# Editing a minibinder against the small subunit of exodeoxyribonuclease 7

The target was the exodeoxyribonuclease 7 small subunit from a Clostridiaceae bacterium: MDSENYNELSYEEAVSELEAIIRKLENGQVGLEESLELYKNGTLLARICGDKLAEAERQIMILSKSADGNVSEQSFDVNDDEKVIQ

The starting design was a 91-residue minibinder: MSISEEEILLRMAKALAKPFASERAASIIYDVARKKGGGKKGVQRAEELRRLFKEAADDEDALKELAELLKDEDFLQFLLQAVPEYIKEER

Predicted starting complex, target first:
């Protein structure tokens, strides 16, 4: 149980941990102390997930500007291409 | 940005309110706030907190008030330190 290592998780791993915390808070009848610890860890993970997502969005914006908008093939439109399921 | 940190925090605050709406939690919070809050201020704070925990499940305005209170790191730290100490003492 390494809440201090949350920053080492990938985005997907951090989201998975956050979802597990939310499920425990919403579905399980945990004690008062555990509920507070889950809430604290959940707020940390929520902040970390938001930070990782914001950084990824910044990197996508930078790549779009570097690619200069030449839409050769159109498949490289970063904003639209990434929402299509492979 | 699609899903906001704020929406997640509100959801968790609502989930936290369920166990903390109990009479046992209210009693613990009341006692701790009284001891730590310095008498009259502590009692007023405990009453407000009890109301917010109890109402947050069914009242969106109360939920928003509770979530704002829980964003206050001094207040969250107060809860994190005080409640476990009472639970250990009661054991």
């Amino acid at each position: 149980m390494d809440s201090e290592n949350y920053n080492e998780l990938s985005y997907e791993e951090a989201v998975s941990e956050l979802e597990a915390i939310i499920r425990k808070l919403e579905n399980g009848q945990v004690g008062l102390e555990e509920s507070l610890e889950l809430y604290k860890n959940g707020t940390l993970l929520a902040r970390i997930c938001g930070d990782k997502l914001a950084e990824a969005e910044r990197q996508i914006m930078i790549l779009s500007k570097s690619a200069d908008g030449n839409v050769s093939e159109q498949s490289f439109d970063v904003n639209d291409d990434e929402k299509v399921i492979q | 940005m699609s899903i906001s940190e704020e929406e997640i925090l509100l959801r968790m605050a609502k989930a936290l309110a369920k166990p903390f709406a109990s009479e046992r939690a209210a009693s613990i919070i009341y006692d701790v706030a009284r001891k730590k809050g310095g008498g009259k201020k502590g009692v007023q704070r405990a009453e407000e907190l009890r109301r917010l925990f109890k109402e947050a499940a069914d009242d969106e305005d109360a939920l928003k008030e509770l979530a704002e209170l829980l964003k206050d790191e001094d207040f969250l730290q107060f809860l994190l330190q005080a409640v476990p100490e009472y639970i250990k003492e009661e054991r």

The starting site lay on the target's helices, from Leu18 to Ala46. The binder's first helix covered a largely hydrophobic surface including target Ile22, Leu25, Leu36 and Tyr39, with binder Arg11 forming a salt bridge to target Glu26. The binder's fifth helix added contacts around target Leu36 and Lys40.

All structures and binding outcomes here were computed, with no measurements behind them. Each candidate carried one edit to the binder and was compared with the baseline, the best design up to that point.

## 1. p.Gly42Ala

For predicted binding, p.Gly42Ala against the baseline was a tie. Binder position 42 lay in helix 3, where neither glycine nor alanine kept a lasting contact with the target. Alanine generally suits a helix better, but no benefit showed here, and the edit was set aside.

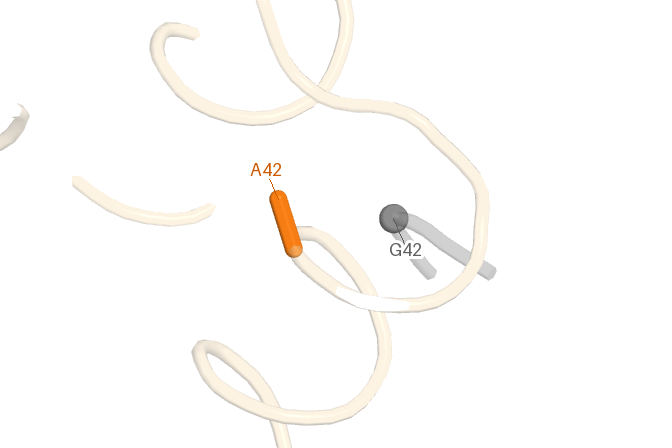
The p.Gly42Ala site, with the old binder overlaid on the new pose and no target residue near enough to draw; close-ups show old side chains in gray, new ones in orange and target residues in blue. Dashes in these pictures mark polar contacts in a single prediction; the description keeps to bonds found in a majority of the models.

## 2. p.Met12Leu

In the model, p.Met12Leu appeared to leave the binder no better or worse at binding. Met12, in helix 1, nestled among target Ile22, Leu25, Tyr39, Gly42 and Thr43. The shorter leucine kept all of these except Leu25. Nearby, binder Ile8 picked up target Ala46, while binder Arg11 lost its packing against Glu26. Leucine seemed an adequate hydrophobic substitute, but methionine stayed.

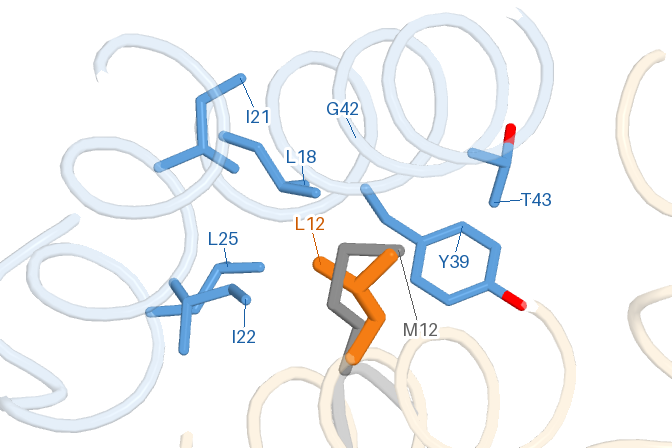
The p.Met12Leu edit among target Ile22, Leu25, Tyr39, Gly42 and Thr43.

## 3. p.Ile28Val

In terms of predicted binding, p.Ile28Val was neither a gain nor a loss. Ile28, in binder helix 2, only grazed target Leu32, and the smaller valine fell out of regular contact. Binder Arg11 again lost its packing against target Glu26. Neither contact appeared to matter much, and the baseline stood.

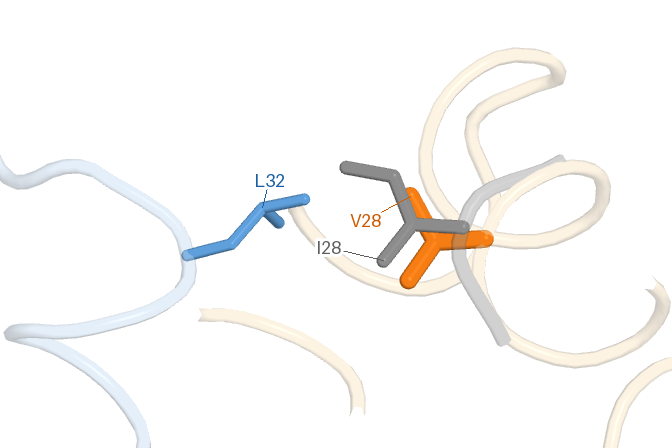
The p.Ile28Val edit near target Leu32.

## 4. p.Met1Val

Built into the baseline, p.Met1Val was predicted to preserve binding. Met1, at the binder's amino terminus, brushed target Leu53, whereas valine had no consistent partner. So marginal a contact was probably easy to spare. The edit was not kept.

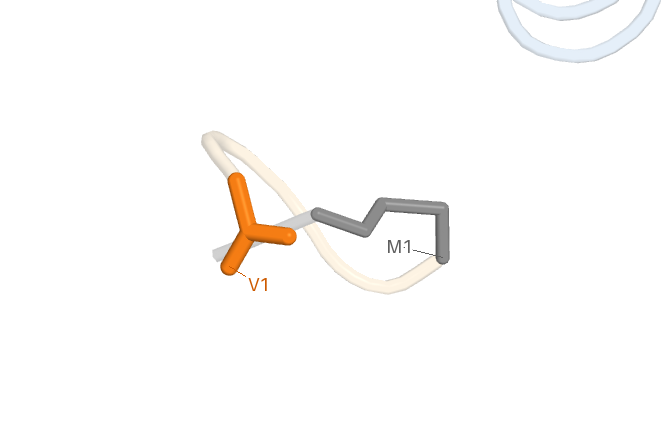
The p.Met1Val site, with the old binder overlaid on the new pose and no target residue close enough to show.

## 5. p.Met12Ile

Setting p.Met12Ile against the baseline gave the baseline a large predicted advantage. Methionine had fitted between target Ile22, Leu25, Tyr39, Gly42 and Thr43, but with isoleucine the complex could not be modelled reliably.

Leucine, with the same atoms as isoleucine, had been tolerated, so shape was a likelier cause than hydrophobicity. Isoleucine branches at the beta carbon, next to the backbone, where it may have crowded the closely apposed helices. The edit was rejected.

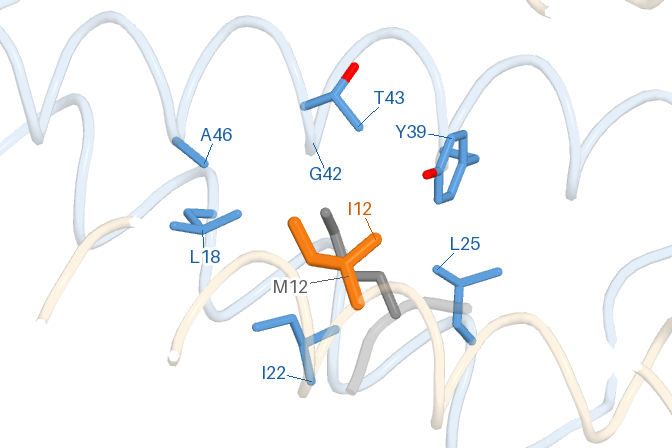
The p.Met12Ile edit with target Ile22, Leu25, Tyr39, Gly42 and Thr43.

## 6. p.Glu73Met

With p.Glu73Met, the modelled binder appeared to hold the target about as well as before. Glu73, in helix 5, had only a glancing contact with target Arg47. Methionine lay against target Thr43 and Leu44 instead, while binder Met12 lost Thr43. The new hydrophobic contact may simply have offset what was given up, and the baseline was unchanged.

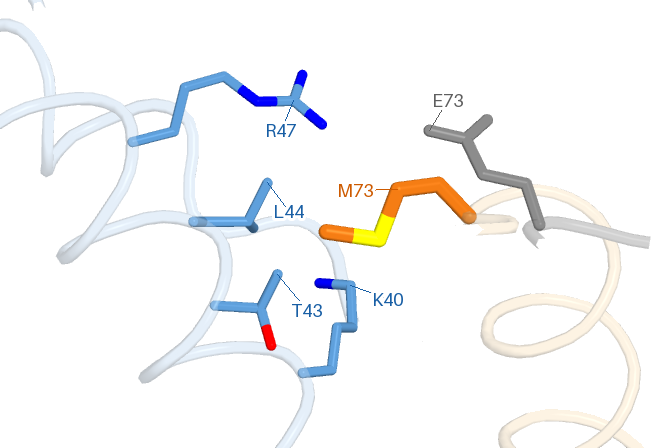
The p.Glu73Met edit near target Lys40, Thr43, Leu44 and Arg47.

## 7. p.Glu5Gln

For computed binding, p.Glu5Gln was neither a step forward nor a step back. Glu5, early in binder helix 1, rested against target Ala46, and glutamine did the same. The two side chains are similar in size, so removing the negative charge alone seemed to matter little. Glutamate remained.

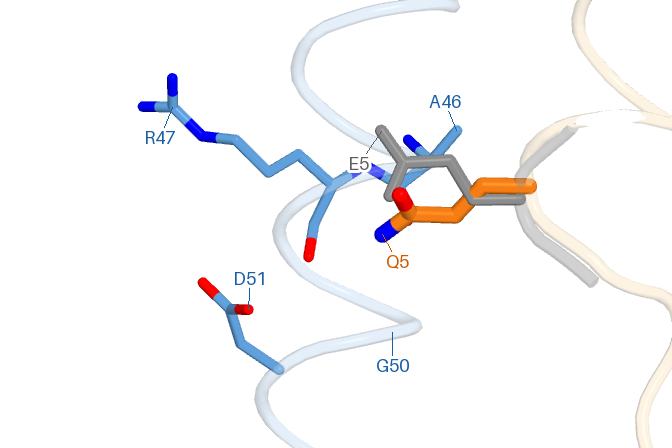
The p.Glu5Gln edit beside target Ala46 and Arg47.

## 8. p.Leu16Trp

Introduced into the baseline, p.Leu16Trp was predicted to loosen binding. Leu16, in binder helix 1, sat against target Ser35, Leu36 and Tyr39 in the middle of the interface. The tryptophan candidate yielded no trustworthy arrangement, so its contacts could not be read. A rigid double ring was plausibly too bulky for the space, and leucine was retained.

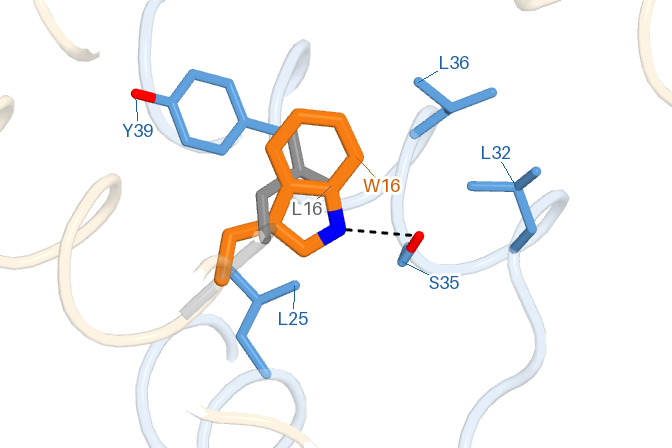
The p.Leu16Trp edit among target Leu25, Leu32, Ser35, Leu36 and Tyr39.

## 9. p.Leu80Met

Between p.Leu80Met and the baseline, predicted binding came out even. Leu80, in binder helix 5, touched target Leu36 and Lys40, while methionine kept only Lys40. Binder Leu16, Leu79 and Val83 also covered Leu36, which may have cushioned the loss. The edit was not adopted.

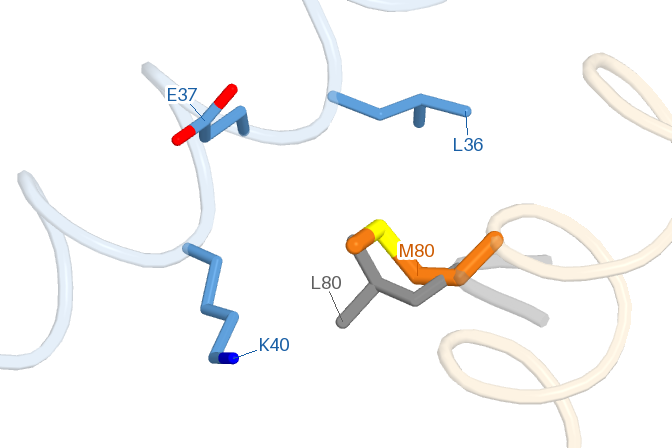
The p.Leu80Met edit facing target Leu36, Glu37 and Lys40.

## 10. p.Ala21Val

In the model, p.Ala21Val appeared to make the binder worse at binding. Neither residue at this helix 1 position engaged the target consistently. Elsewhere, binder Ile28 and Ile29 settled against target Leu32, and binder Arg11 lost its packing against Glu26.

These contacts did not explain the result, since the same Arg11 loss had accompanied neutral edits. The branched valine may have disturbed the binder's own packing. Alanine stayed.

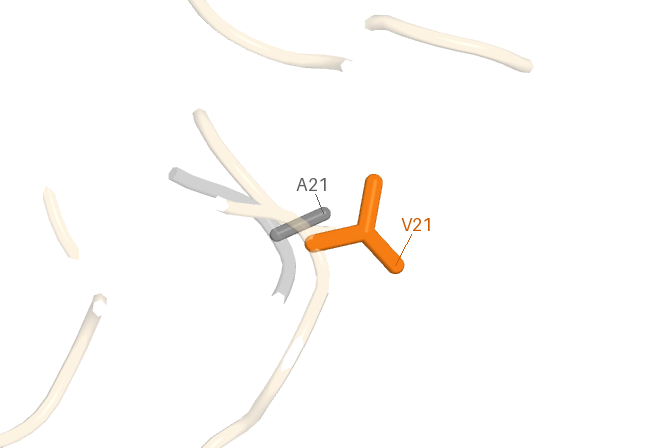
The p.Ala21Val site, with no target residue near enough to draw.

## 11. p.Leu16Tyr

In terms of predicted binding, p.Leu16Tyr was a large step backward. Where leucine had met target Ser35, Leu36 and Tyr39, tyrosine left the binder's placement uncertain. Together with tryptophan, this suggested a space poorly suited to large aromatic rings. Tyrosine is the smaller of the two yet fared worse, perhaps because its hydroxyl would also have been buried without a partner. The edit was discarded.

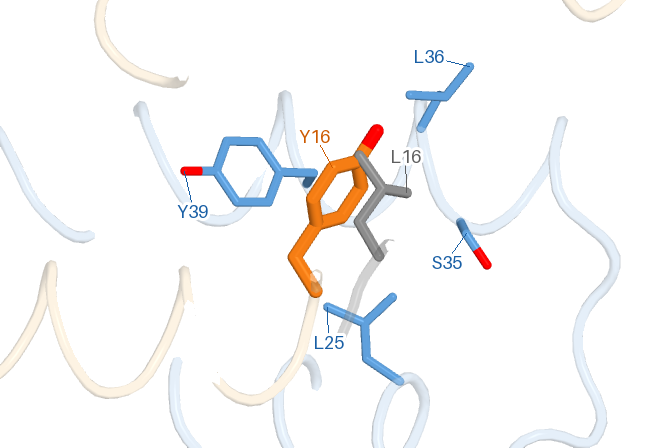
The p.Leu16Tyr edit among target Leu25, Ser35, Leu36 and Tyr39.

## 12. p.Val83Met

Placed in the baseline, p.Val83Met left expected binding about the same. Val83, in binder helix 5, contacted target Leu36, and the longer methionine reached Leu32 as well. Binder Phe20 and Ala25 already covered that leucine, so further contact may have offered little. Valine was kept.

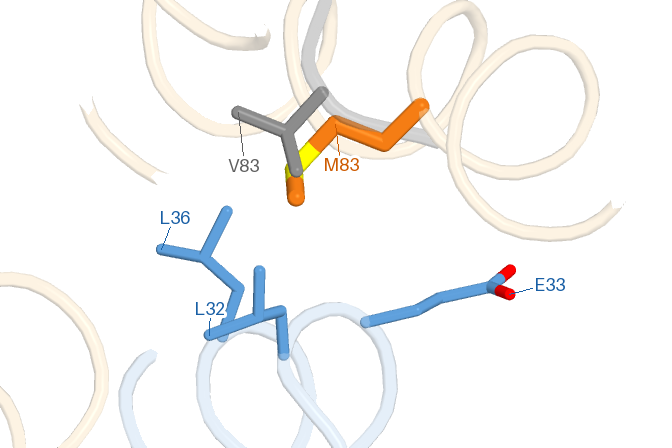
The p.Val83Met edit near target Leu32, Glu33 and Leu36.

## 13. p.Pro19Arg

Comparing p.Pro19Arg with the baseline gave the candidate the predicted advantage. Pro19, late in binder helix 1, only skimmed target Leu32 and Ser35. Arginine lay along target Val30, Gly31, Leu32 and Ser35 and made a hydrogen bond to the backbone of Val30, in the loop between the target's helices.

Loops often leave backbone carbonyls exposed, and arginine has both the reach and the donor groups to meet them. Removing a proline from a helix may also have helped, though this edit could not separate the two effects. The candidate became the baseline.

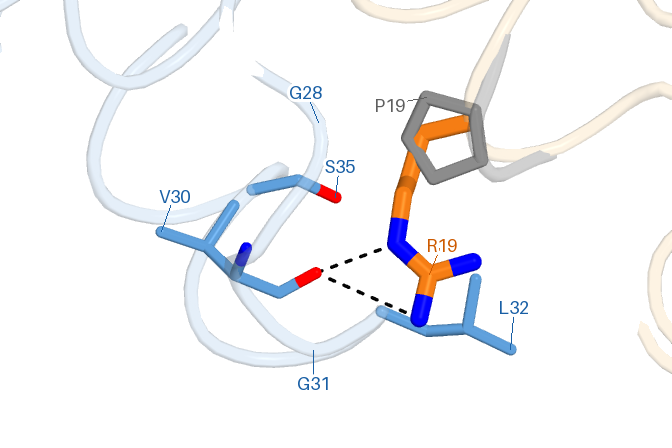
The p.Pro19Arg edit with target Gly28, Val30, Gly31, Leu32 and Ser35.

## 14. p.Glu5Lys

In the model, p.Glu5Lys appeared to leave the binder better at binding. Glutamate had rested against target Ala46. Lys5 instead contacted Glu82 and Val84 in the target's carboxy-terminal tail, and its backbone hydrogen-bonded to that of Glu82. Binder Ile3 formed backbone hydrogen bonds with target Val84 and Ile85, and binder Ser2 met target Lys83, while binder Met12 lost Thr43.

Backbone bonds do not require lysine, so its role was probably indirect. Because neutral glutamine had made no difference, the positive charge may have drawn the acidic tail close enough to pair with the binder's amino terminus. The edit joined Arg19 in the baseline.

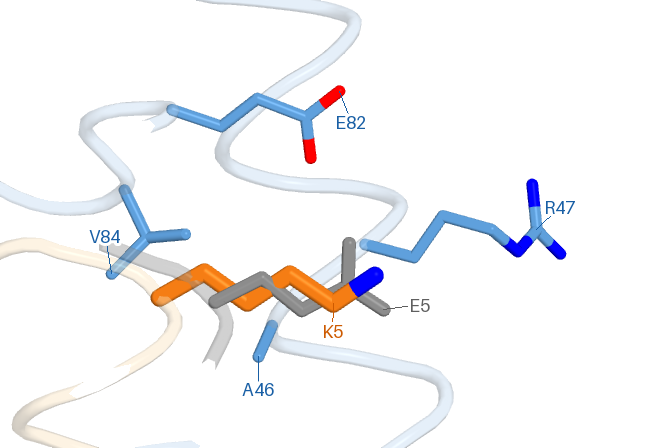
The p.Glu5Lys edit with target Ala46, Arg47, Glu82 and Val84.

## 15. p.Ala67Val

For predicted binding, p.Ala67Val was an improvement over the baseline. At this position in binder helix 4, alanine and valine both made only faint contact with target Tyr39, so the contacts did not account for the gain. Valine may have filled space within the binder and steadied the surface facing Tyr39. It was carried forward alongside Lys5 and Arg19.

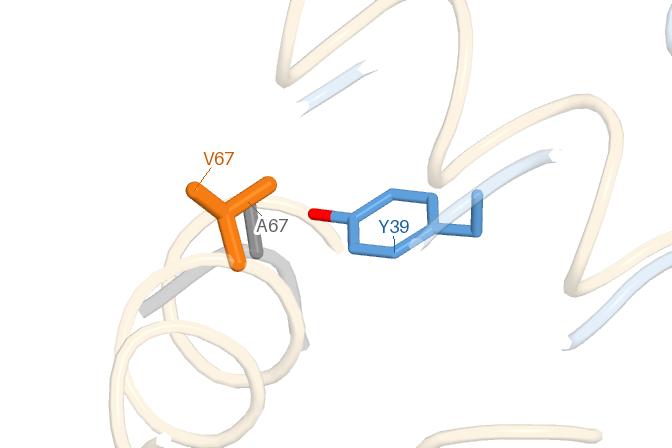
The p.Ala67Val edit near target Tyr39.

## 16. p.Lys5Glu

Engineered into the baseline, the reversion p.Lys5Glu was predicted to loosen binding sharply. Position 5 gave up target Glu82 and Val84 and returned to Ala46. Binder Ser2 lost target Lys83, and the backbone bonds from binder Ile3 to target Val84 and Ile85 disappeared.

Even with Arg19 and Val67 present, the tail pairing thus depended on position 5, consistent with lysine attracting an acidic segment that glutamate would repel. Lysine stayed.

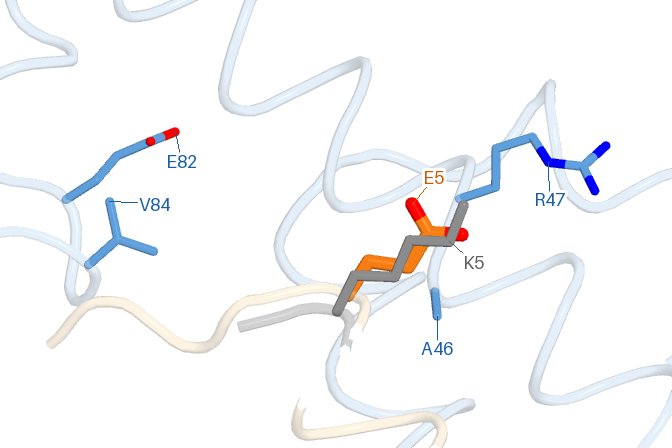
The p.Lys5Glu edit with target Ala46, Arg47, Glu82 and Val84.

## 17. p.Met12Leu

Tried against the updated baseline, p.Met12Leu produced a tie in predicted binding. Leucine kept target Ile22, Tyr39 and Gly42 and exchanged Leu25 for Thr43. As before, the pocket seemed to accept either side chain, and methionine remained.

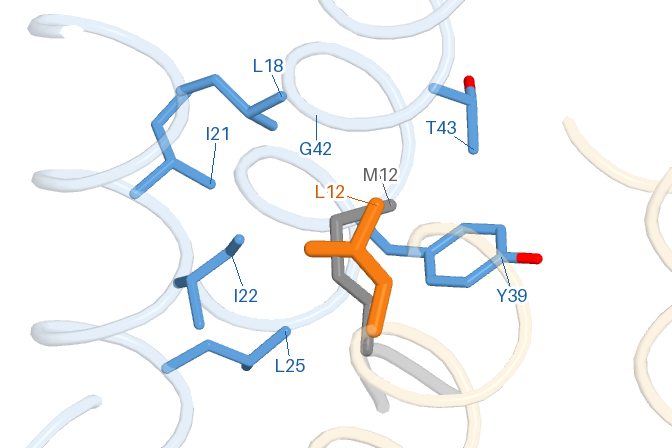
The p.Met12Leu edit in the updated baseline, among target Ile22, Leu25, Tyr39, Gly42 and Thr43.

## The resulting design and what the target wants

The best design combined p.Glu5Lys, p.Pro19Arg and p.Ala67Val: MSISKEEILLRMAKALAKRFASERAASIIYDVARKKGGGKKGVQRAEELRRLFKEAADDEDALKELVELLKDEDFLQFLLQAVPEYIKEER

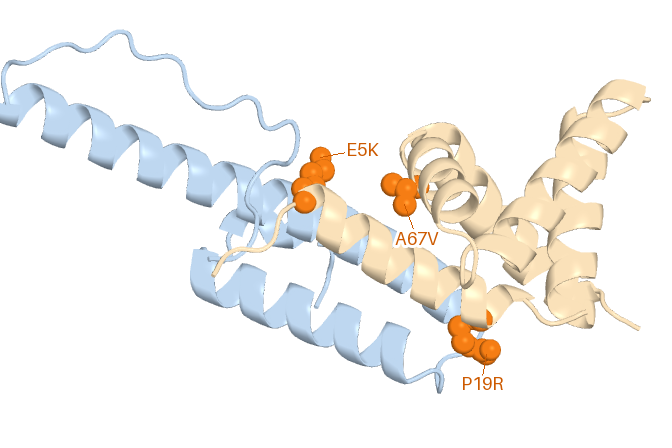
The whole final complex, with the target in pale blue, the binder in pale orange and side chains that differ from the start as orange spheres.

This design was predicted to bind far better than the starting one, and its interface was modelled with confidence.

At the center, the predictions favored hydrophobic side chains of the right shape. Binder position 12 accepted methionine or leucine against target Ile22, Tyr39 and Gly42, and position 16 did best with leucine against target Ser35, Leu36 and Tyr39. Binder Phe20, Leu70, Leu76, Leu79, Leu80 and Val83 surrounded this center, covering target Leu32, Leu36, Tyr39 and Lys40, while binder Arg11 kept its salt bridge to target Glu26. Of these supporting positions, only 80 and 83 were varied, and both tolerated methionine.

At the edges, the predictions favored reaching the target's exposed backbone. Arginine at binder position 19 bonded to the Val30 loop, and lysine at position 5 accompanied pairing of the binder's amino terminus with the tail from Glu82 to Ile85. Valine was also preferred over alanine at binder position 67, for reasons the contacts left open.

The predictions argued against isoleucine at binder position 12, large aromatics at 16, valine at 21 and a return to glutamate at 5. Extra hydrophobic contact from methionine at 73 or 83 brought no predicted gain.